# Side-chain substitutions in a minibinder against Rap1a

The target is a Rap1a immunity protein domain-containing protein from Phyllobacterium.

Target sequence: MLSWLLPLARIMVSKDISRGGMGNEACLLVAAMVAASVLPARADGFYDGNKLLKLCRSKDFDERGVCTGYVVAAADAWASYRIVNGKPTCLRPSVTVGQVQDVVVKFLEDNPGNRDINASTIAIRALYLAFCKQD

Starting binder: PEPIVAAILKLVAKSPKGWRVFKDFVLSVVAAEENAKNKEELLNEVDKARQEAIRKADEVDDPNFDKEEFKRLMRQLTEAMTFEIMEA

The predicted pose of the binder on its target:
């Protein structure tokens, strides 16, 4: 599943010495990773889970609207991504916007340790765990 | 996730304590992948490993270790891992 993980673990264990681990084998692995990864990483999102939860709990109608719109947009984008990858979308036609939002908000409330990651990832994970149970 | 892993390795290369924090994360996830019964358990263990790595990073007192950048990269890595697991 995570095919890069075991090779990395072997290198880090073999280099667990006082100097922090850059020998010939580690250099070769890093060079191979860098060569395979010519594109820059762009992973910072606009909202984390703390911000999304604050919007969803807000007394301000506009902020609550942002909460609903954000969650629905994340769910729809994720469904499109699943379709492109030949995966079932998991959300049955009977699942409502309110149910989607409730699942995401409950996950945020129940998992304070996850609130520092991108809100879209949290939303998608919450919906995955609630609706894609047979994976 | 190779670009993110490469960036983390460069960041911890000069910090023995930072190196150990990332190594512990990697080993935790290796163990989780071997022992988890399903994707839900694996996703939960990855989140737990991330939270522990972030907690340990806050305790590193090495001026060669940019702990805020480490934490940012760890969040990116585990987000990529989350999607990789779900899509497997």
């Amino acid at each position: 599943m995570l095919s890069w993980l075991l090779p990395l673990a072997r290198i880090m264990v073999s280099k667990d010495i006082s100097r922090g681990g850059m020998g010939n084998e580690a250099c070769l692995l890093v060079a191979a990773m860098v060569a395979a990864s010519v594109l820059p990483a762009r992973a910072d999102g606009f909202y984390d889970g703390n911000k999304l939860l604050k919007l969803c709990r807000s007394k301000d109608f506009d902020e609550r609207g942002v909460c609903t719109g954000y969650v629905v947009a994340a769910a729809d984008a994720w469904a499109s991504y699943r379709i492109v990858n030949g995966k079932p979308t998991c959300l049955r036609p009977s699942v409502t916007v309110g149910q989607v939002q409730d699942v995401v908000v409950k996950f945020l409330e129940d998992n304070p340790g996850n609130r520092d990651i991108n809100a879209s990832t949290i939303a998608i994970r919450a919906l995955y765990l609630a609706f894609c149970k047979q994976d | 996730p190779e670009p993110i892993v490469a960036a983390i390795l460069k960041l911890v290369a000069k910090s023995p304590k930072g190196w150990r924090v990332f190594k512990d994360f990697v080993l935790s996830v290796v163990a989780a992948e071997e022992n988890a019964k399903n994707k839900e358990e694996l996703l939960n263990e990855v989140d737990k490993a991330r939270q522990e790595a972030i907690r340990k990073a806050d305790e590193v007192d090495d001026p060669n270790f940019d702990k805020e950048e480490f934490k940012r990269l760890m969040r990116q890595l585990t987000e990529a891992m989350t999607f990789e697991i779900m899509e497997a």

All structures and binding effects here are model predictions, and experiments might show something different.

## Binder helix 4 and its neighbors

Trial 1 makes the binder substitutions D47->S and E79->Q, and the design ranks higher. In helix 3, S47 trades a salt bridge with target R125 for hydrogen bonds to R125 and N114. In helix 4, Q79 stays against target I117, N118 and T121, keeping only the backbone hydrogen bond to N118. Removing acidic groups near target D116 may help, though the substitutions are not tested separately. This design becomes the template, the running best on which further trials are built.

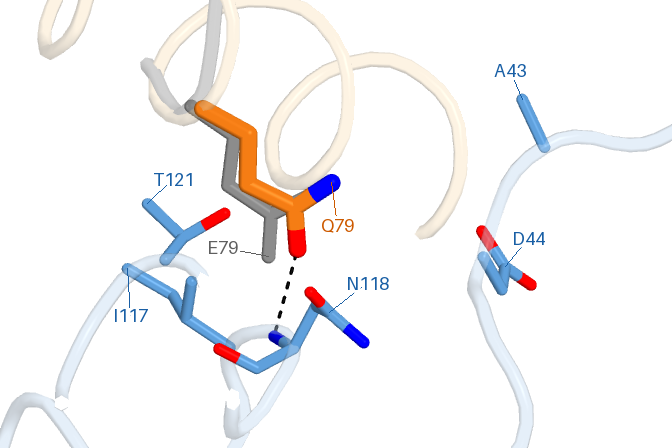
E79->Q near target I117, N118 and T121, with the old side chain gray, the new one orange and target residues blue. Each close-up shows one of several predicted models, with close polar atoms joined by dashes; only those that persist from model to model count as bonds in the text.

Trial 2 combines E2->I, A7->E and M86->I and is computed to be favorable. In helix 1, I2 only grazes target W4, and position 7 has no lasting contact before or after. I86 retains methionine's contacts with target R125 and Y128 and adds I124, suggesting that a branched side chain fits this largely nonpolar patch. All three substitutions enter the template.

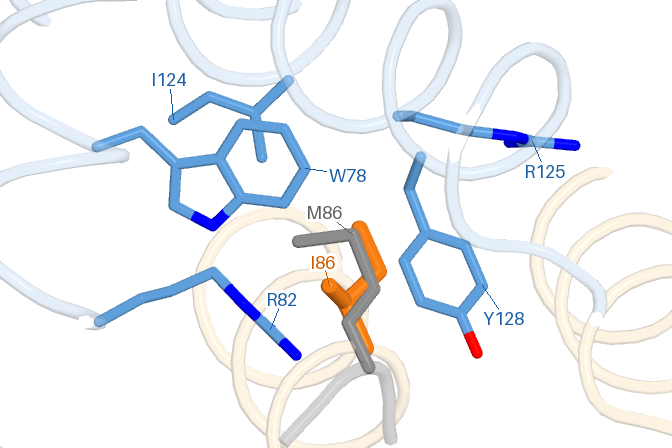
M86->I beside target I124, R125 and Y128.

With A6->F and Q76->M in trial 3, the ranking is essentially unchanged. F6 lies against target M33 and S37, whereas alanine only brushed V34. M76 exchanges hydrogen bonds to target R42 and D44 for packing with L39, A43 and D44. Gains and losses may cancel, and the template stays.

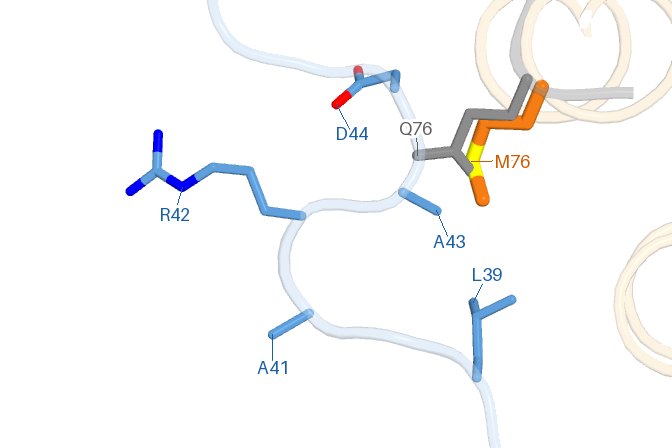
Q76->M near target L39, R42, A43 and D44.

## Helix 2 and the binder's C-terminal end

Trial 4, V26->M with I86->F, ranks far lower. The complex cannot be modelled reliably, so the new contacts are unknown. In the template, V26 of helix 2 nestles among target L8, A9 and M12, while I86 meets I124, R125 and Y128. A longer chain or a rigid ring may be hard to fit at these sites.

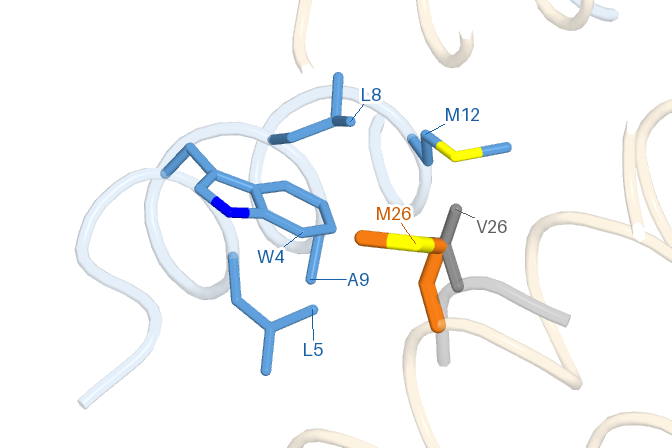
V26->M near target L8, A9 and M12.

In trial 5, R50->D, A80->L and E87->L are predicted to diminish binding sharply, again leaving no trustworthy arrangement. A80 has no persistent contact, but R50 forms a salt bridge with target D116, which aspartate would probably repel. Leucine cannot reproduce E87's salt bridges with target R82 and K87 or its hydrogen bond to W78.

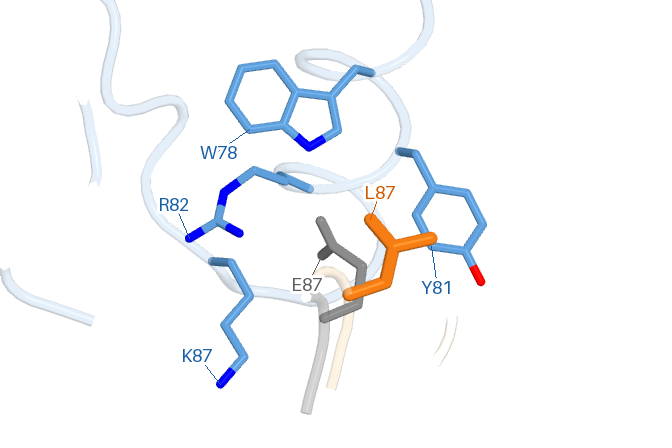
E87->L among target W78, Y81, R82 and K87.

Trial 6 introduces E84->I and E87->V and ranks much worse, with the binder's placement uncertain. These nonpolar side chains can neither hydrogen-bond to target W4, as E84 does, nor pair with the basic residues around E87. The end of helix 4 seems to depend on polar anchoring.

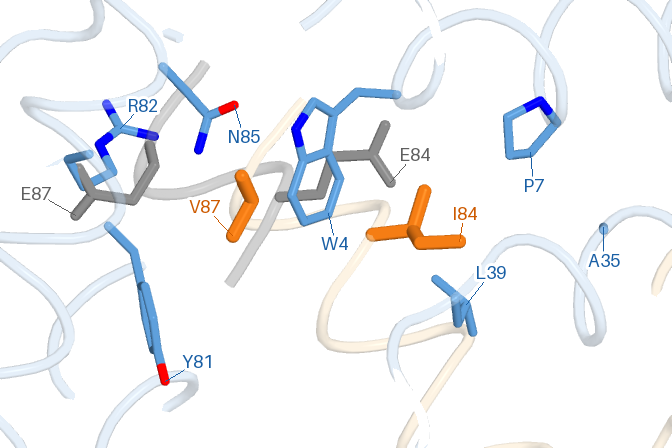
E87->V and E84->I, shown with target W4, Y81, R82 and N85.

## Around target N114 to Y128

With S47->Y and T78->V in trial 7, the modelled interaction gets stronger. Y47 replaces serine's hydrogen bonds with packing across target N114, I117 and R125, while position 78 remains at the fringe of I117. Binder R50 and Q51 gain hydrogen bonds to target N114, and R75 gains a salt bridge with D116. The broad ring plausibly fills space and helps seat its neighbors. Both substitutions are carried into the template.

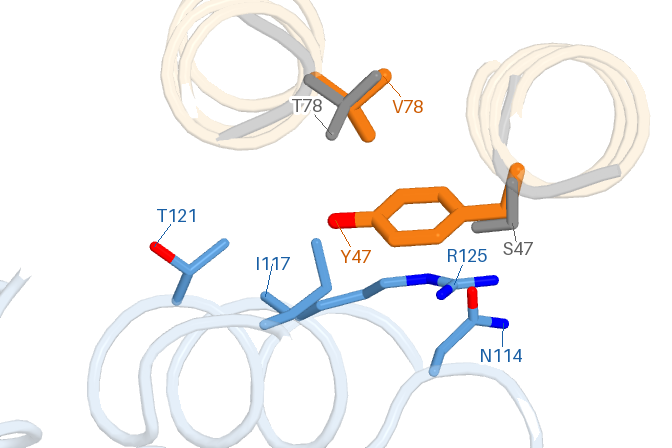
S47->Y and T78->V near target N114, I117 and R125.

Trial 8 applies W19->Y, E33->Y and I86->M and is computed to be unfavorable. In helix 2, Y19 gains a backbone hydrogen bond to target M12 but leaves K15. Y33 rests on target M1, L2 and L5, without glutamate's hydrogen bonds to the N-terminal backbone. M86 keeps target I124 and Y128 but loses W78 and R125, consistent with isoleucine fitting better. The template is retained.

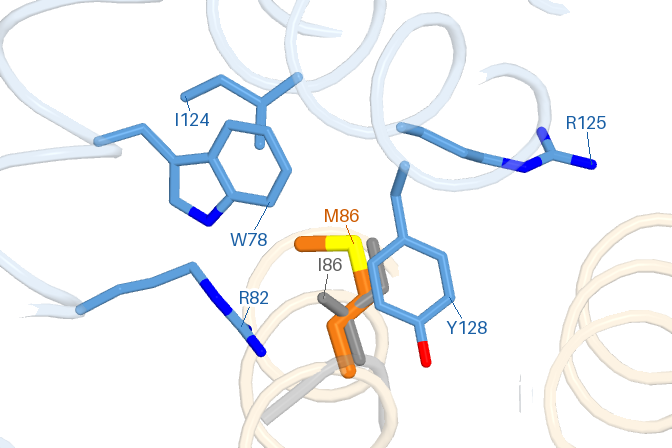
I86->M near target W78, I124, R125 and Y128.

R75->K and Q79->M, in trial 9, rank lower. K75 still meets target D116 and I117 but lacks arginine's salt bridges with D44 and D116. M79 preserves glutamine's packing without the hydrogen bond to the target N118 backbone. Occupying the same space is apparently not enough here.

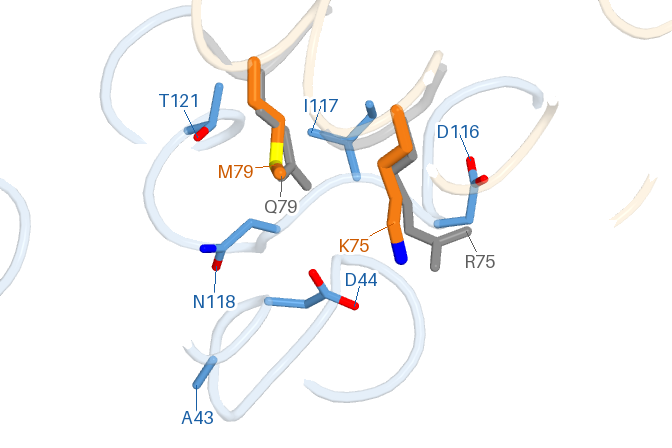
Q79->M and R75->K near target D44, D116, I117 and N118.

In trial 10, Y47->D, R50->I and I85->V are predicted to diminish binding greatly. D47 forms a salt bridge with target R125 and a hydrogen bond to N114, but gives up the ring's packing. I50 makes no sustained contact, whereas arginine engaged target N114, D116 and I117. V85 keeps target L2 but loses M1. The recovered salt bridge seems poor compensation for these losses.

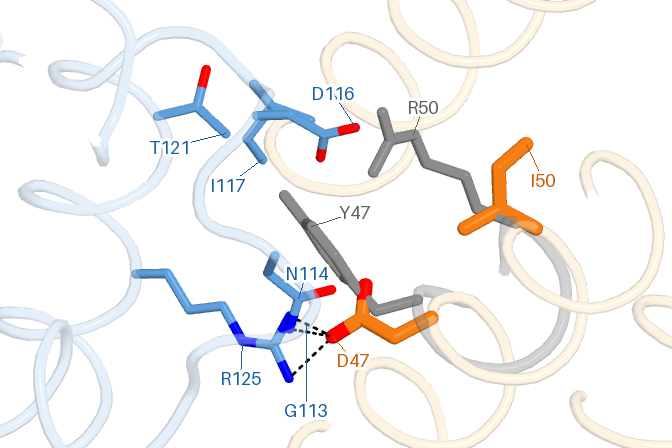
Y47->D and R50->I near target N114, D116, I117 and R125.

Trial 11 combines L27->Y, Y47->E and E84->S, and the modelled interaction gets much weaker. Y27 contacts target V13, as leucine does. E47 reaches only target N114, and the hydrogen bonds from binder R50 and Q51 to that residue disappear. S84 loses the hydrogen bond to target W4 and just skims M1 and L2. The changes at 47 and 84 are the likelier causes.

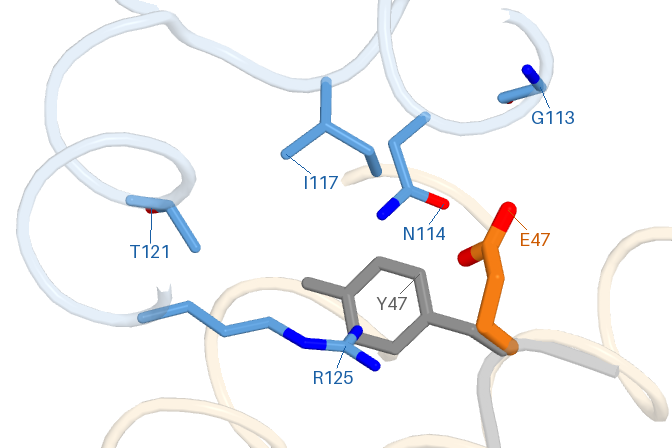
Y47->E near target N114, I117 and R125.

## The target's N-terminal helix and the sites facing helix 4

Trial 12, with A6->S, V26->L and V29->A, ranks about level with the template, which stays. Position 6 remains peripheral. L26 keeps valine's contacts with target L8, A9 and M12, and A29 still touches L5. Modest size changes appear tolerable, although the smaller A29 might be offsetting the larger L26.

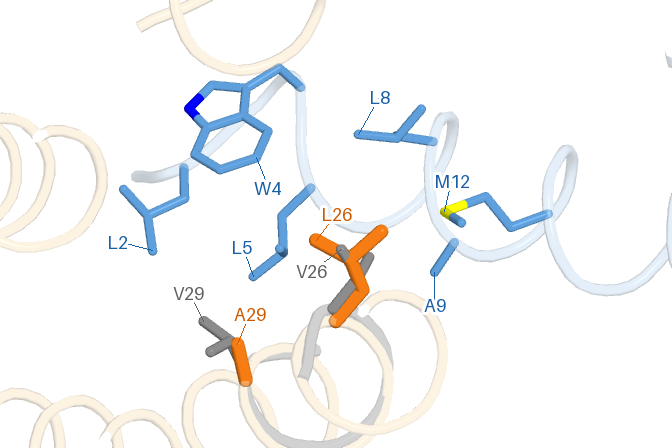
V26->L and V29->A facing target L5, L8, A9 and M12.

In trial 13, R75->H and Q79->N are computed to be strongly unfavorable. H75 hydrogen-bonds to target N118 and the D116 backbone but forms neither of arginine's salt bridges. The shorter N79 hydrogen-bonds to target T121 instead of the N118 backbone and loses I117. As in trial 9, the charge pairing and reach of the template's residues seem hard to replace.

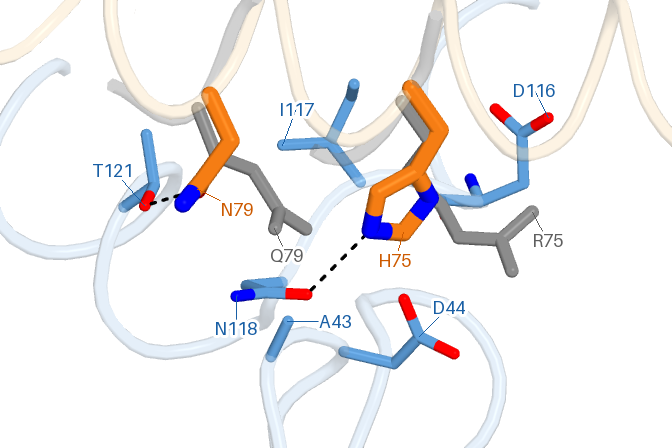
Q79->N and R75->H near target D116, I117, N118 and T121.

Trial 14 brings together K23->L, L43->V and F83->W and ranks worse. L23 adds target V13 but loses lysine's salt bridge with D16, which binder R20 takes up. V43 makes fuller contact with target R125, and W83 moves from Y81 to W78, T121 and I124. Elsewhere, binder V26 loses target M12, L27 loses V13, and N44 loses its hydrogen bond to R125. These mixed changes identify no single cause.

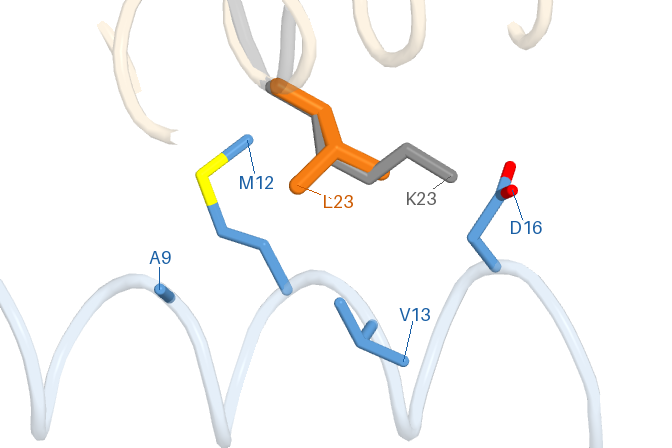
K23->L beside target M12, V13 and D16.

K23->Y and E33->Q in trial 15 leave predicted binding about the same and are not adopted. Y23 lies on target M12 and V13 without the D16 salt bridge, so that bridge appears dispensable. Q33 keeps glutamate's hydrogen bond to the target L2 backbone, though not to M1, suggesting that a neutral polar group can serve.

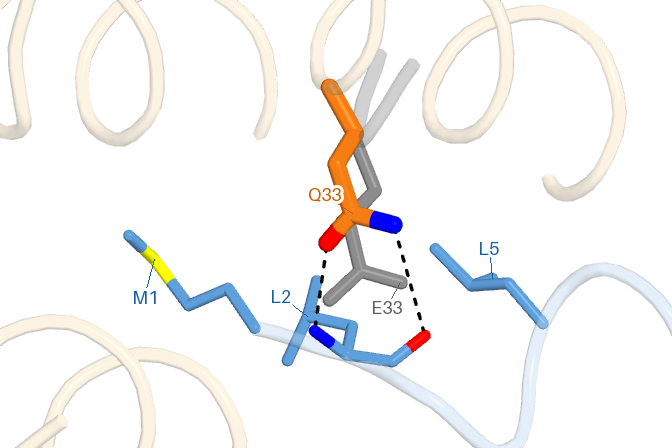
E33->Q near target M1, L2 and L5.

## Helix 1 and the contacts of helices 3 and 4

With P3->F and E87->Y, trial 16 ranks far lower. F3 settles against target A36 and S37, where proline made only glancing contact. Y87 lies against target W78 and Y81 but forfeits the salt bridges with R82 and K87. Aromatic packing, like the aliphatic replacements of trials 5 and 6, appears unable to stand in for this acid.

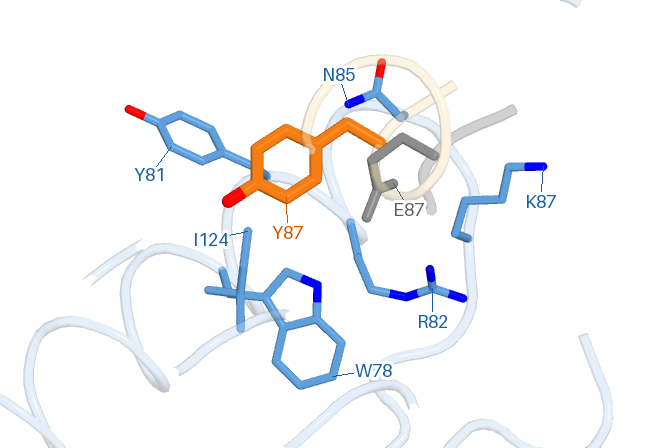
E87->Y among target W78, Y81, R82 and K87.

The modelled interaction weakens in trial 17, with L9->I, M81->Q and E84->H. Leucine at 9 sits against target L8, M12 and M33, whereas isoleucine only brushes L8 and V30. Q81 still touches target W4 but brings a polar group to its ring. H84 also meets W4, without glutamate's hydrogen bond or its contact with L2. Any of these could contribute.

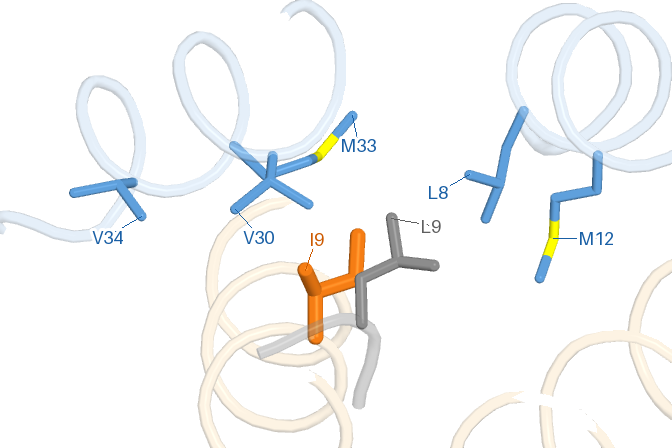
L9->I near target L8, M12, V30 and M33.

Trial 18 pairs Y47->D with M81->I and is computed to be unfavorable. I81 retains the contact with target W4. D47 again forms a salt bridge with target R125 but leaves I117, and binder R50 and Q51 lose their hydrogen bonds to N114. This supports a role for the tyrosine ring, although I81 may share responsibility.

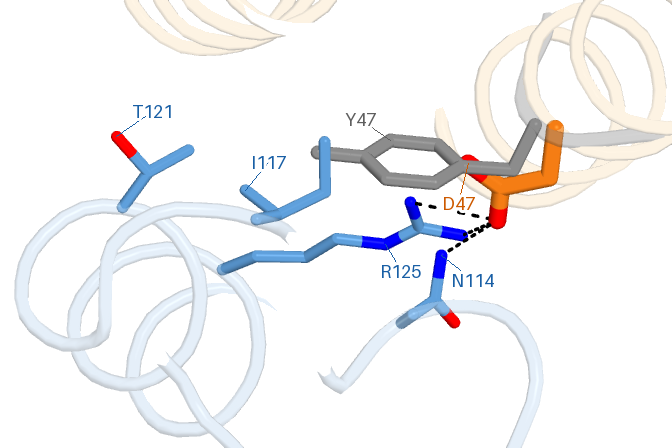
Y47->D near target N114, I117 and R125.

## What the target favors in a binder

The best design is the template from trial 7, carrying E2->I, A7->E, D47->Y, T78->V, E79->Q and M86->I. It ranks far higher than the starting binder, and its interface is predicted with confidence.

Best design: PIPIVAEILKLVAKSPKGWRVFKDFVLSVVAAEENAKNKEELLNEVYKARQEAIRKADEVDDPNFDKEEFKRLMRQLVQAMTFEIIEA

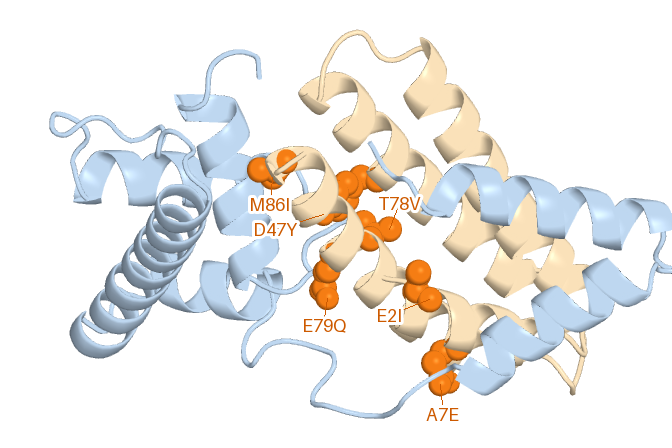
The final complex, with the target pale blue, the binder pale orange and side chains that differ from the start as orange spheres.

Every trial changes several residues, so single-position preferences remain inferences. Against the target's N-terminal region, the predictions favor hydrophobic packing from binder L9, W19, F22, V26, M81 and I85, with hydrogen bonds from E84 and from glutamate or glutamine at 33. Around target N114 to R125, they favor an aromatic Y47, arginines at 50 and 75 to pair with target D116, and a glutamine at 79 that reaches the N118 backbone. At the end of helix 4, they favor a compact, branched I86 against target I124 and Y128, and an acidic E87 facing target R82 and K87.

Binder positions 6, 23, 29 and 76 appear more permissive. The predictions argue against an acid at 47, replacing either arginine or the glutamates at 84 and 87, and combining methionine at 26 with phenylalanine at 86. Extra nonpolar contact does not appear to repay the loss of the main charged anchors.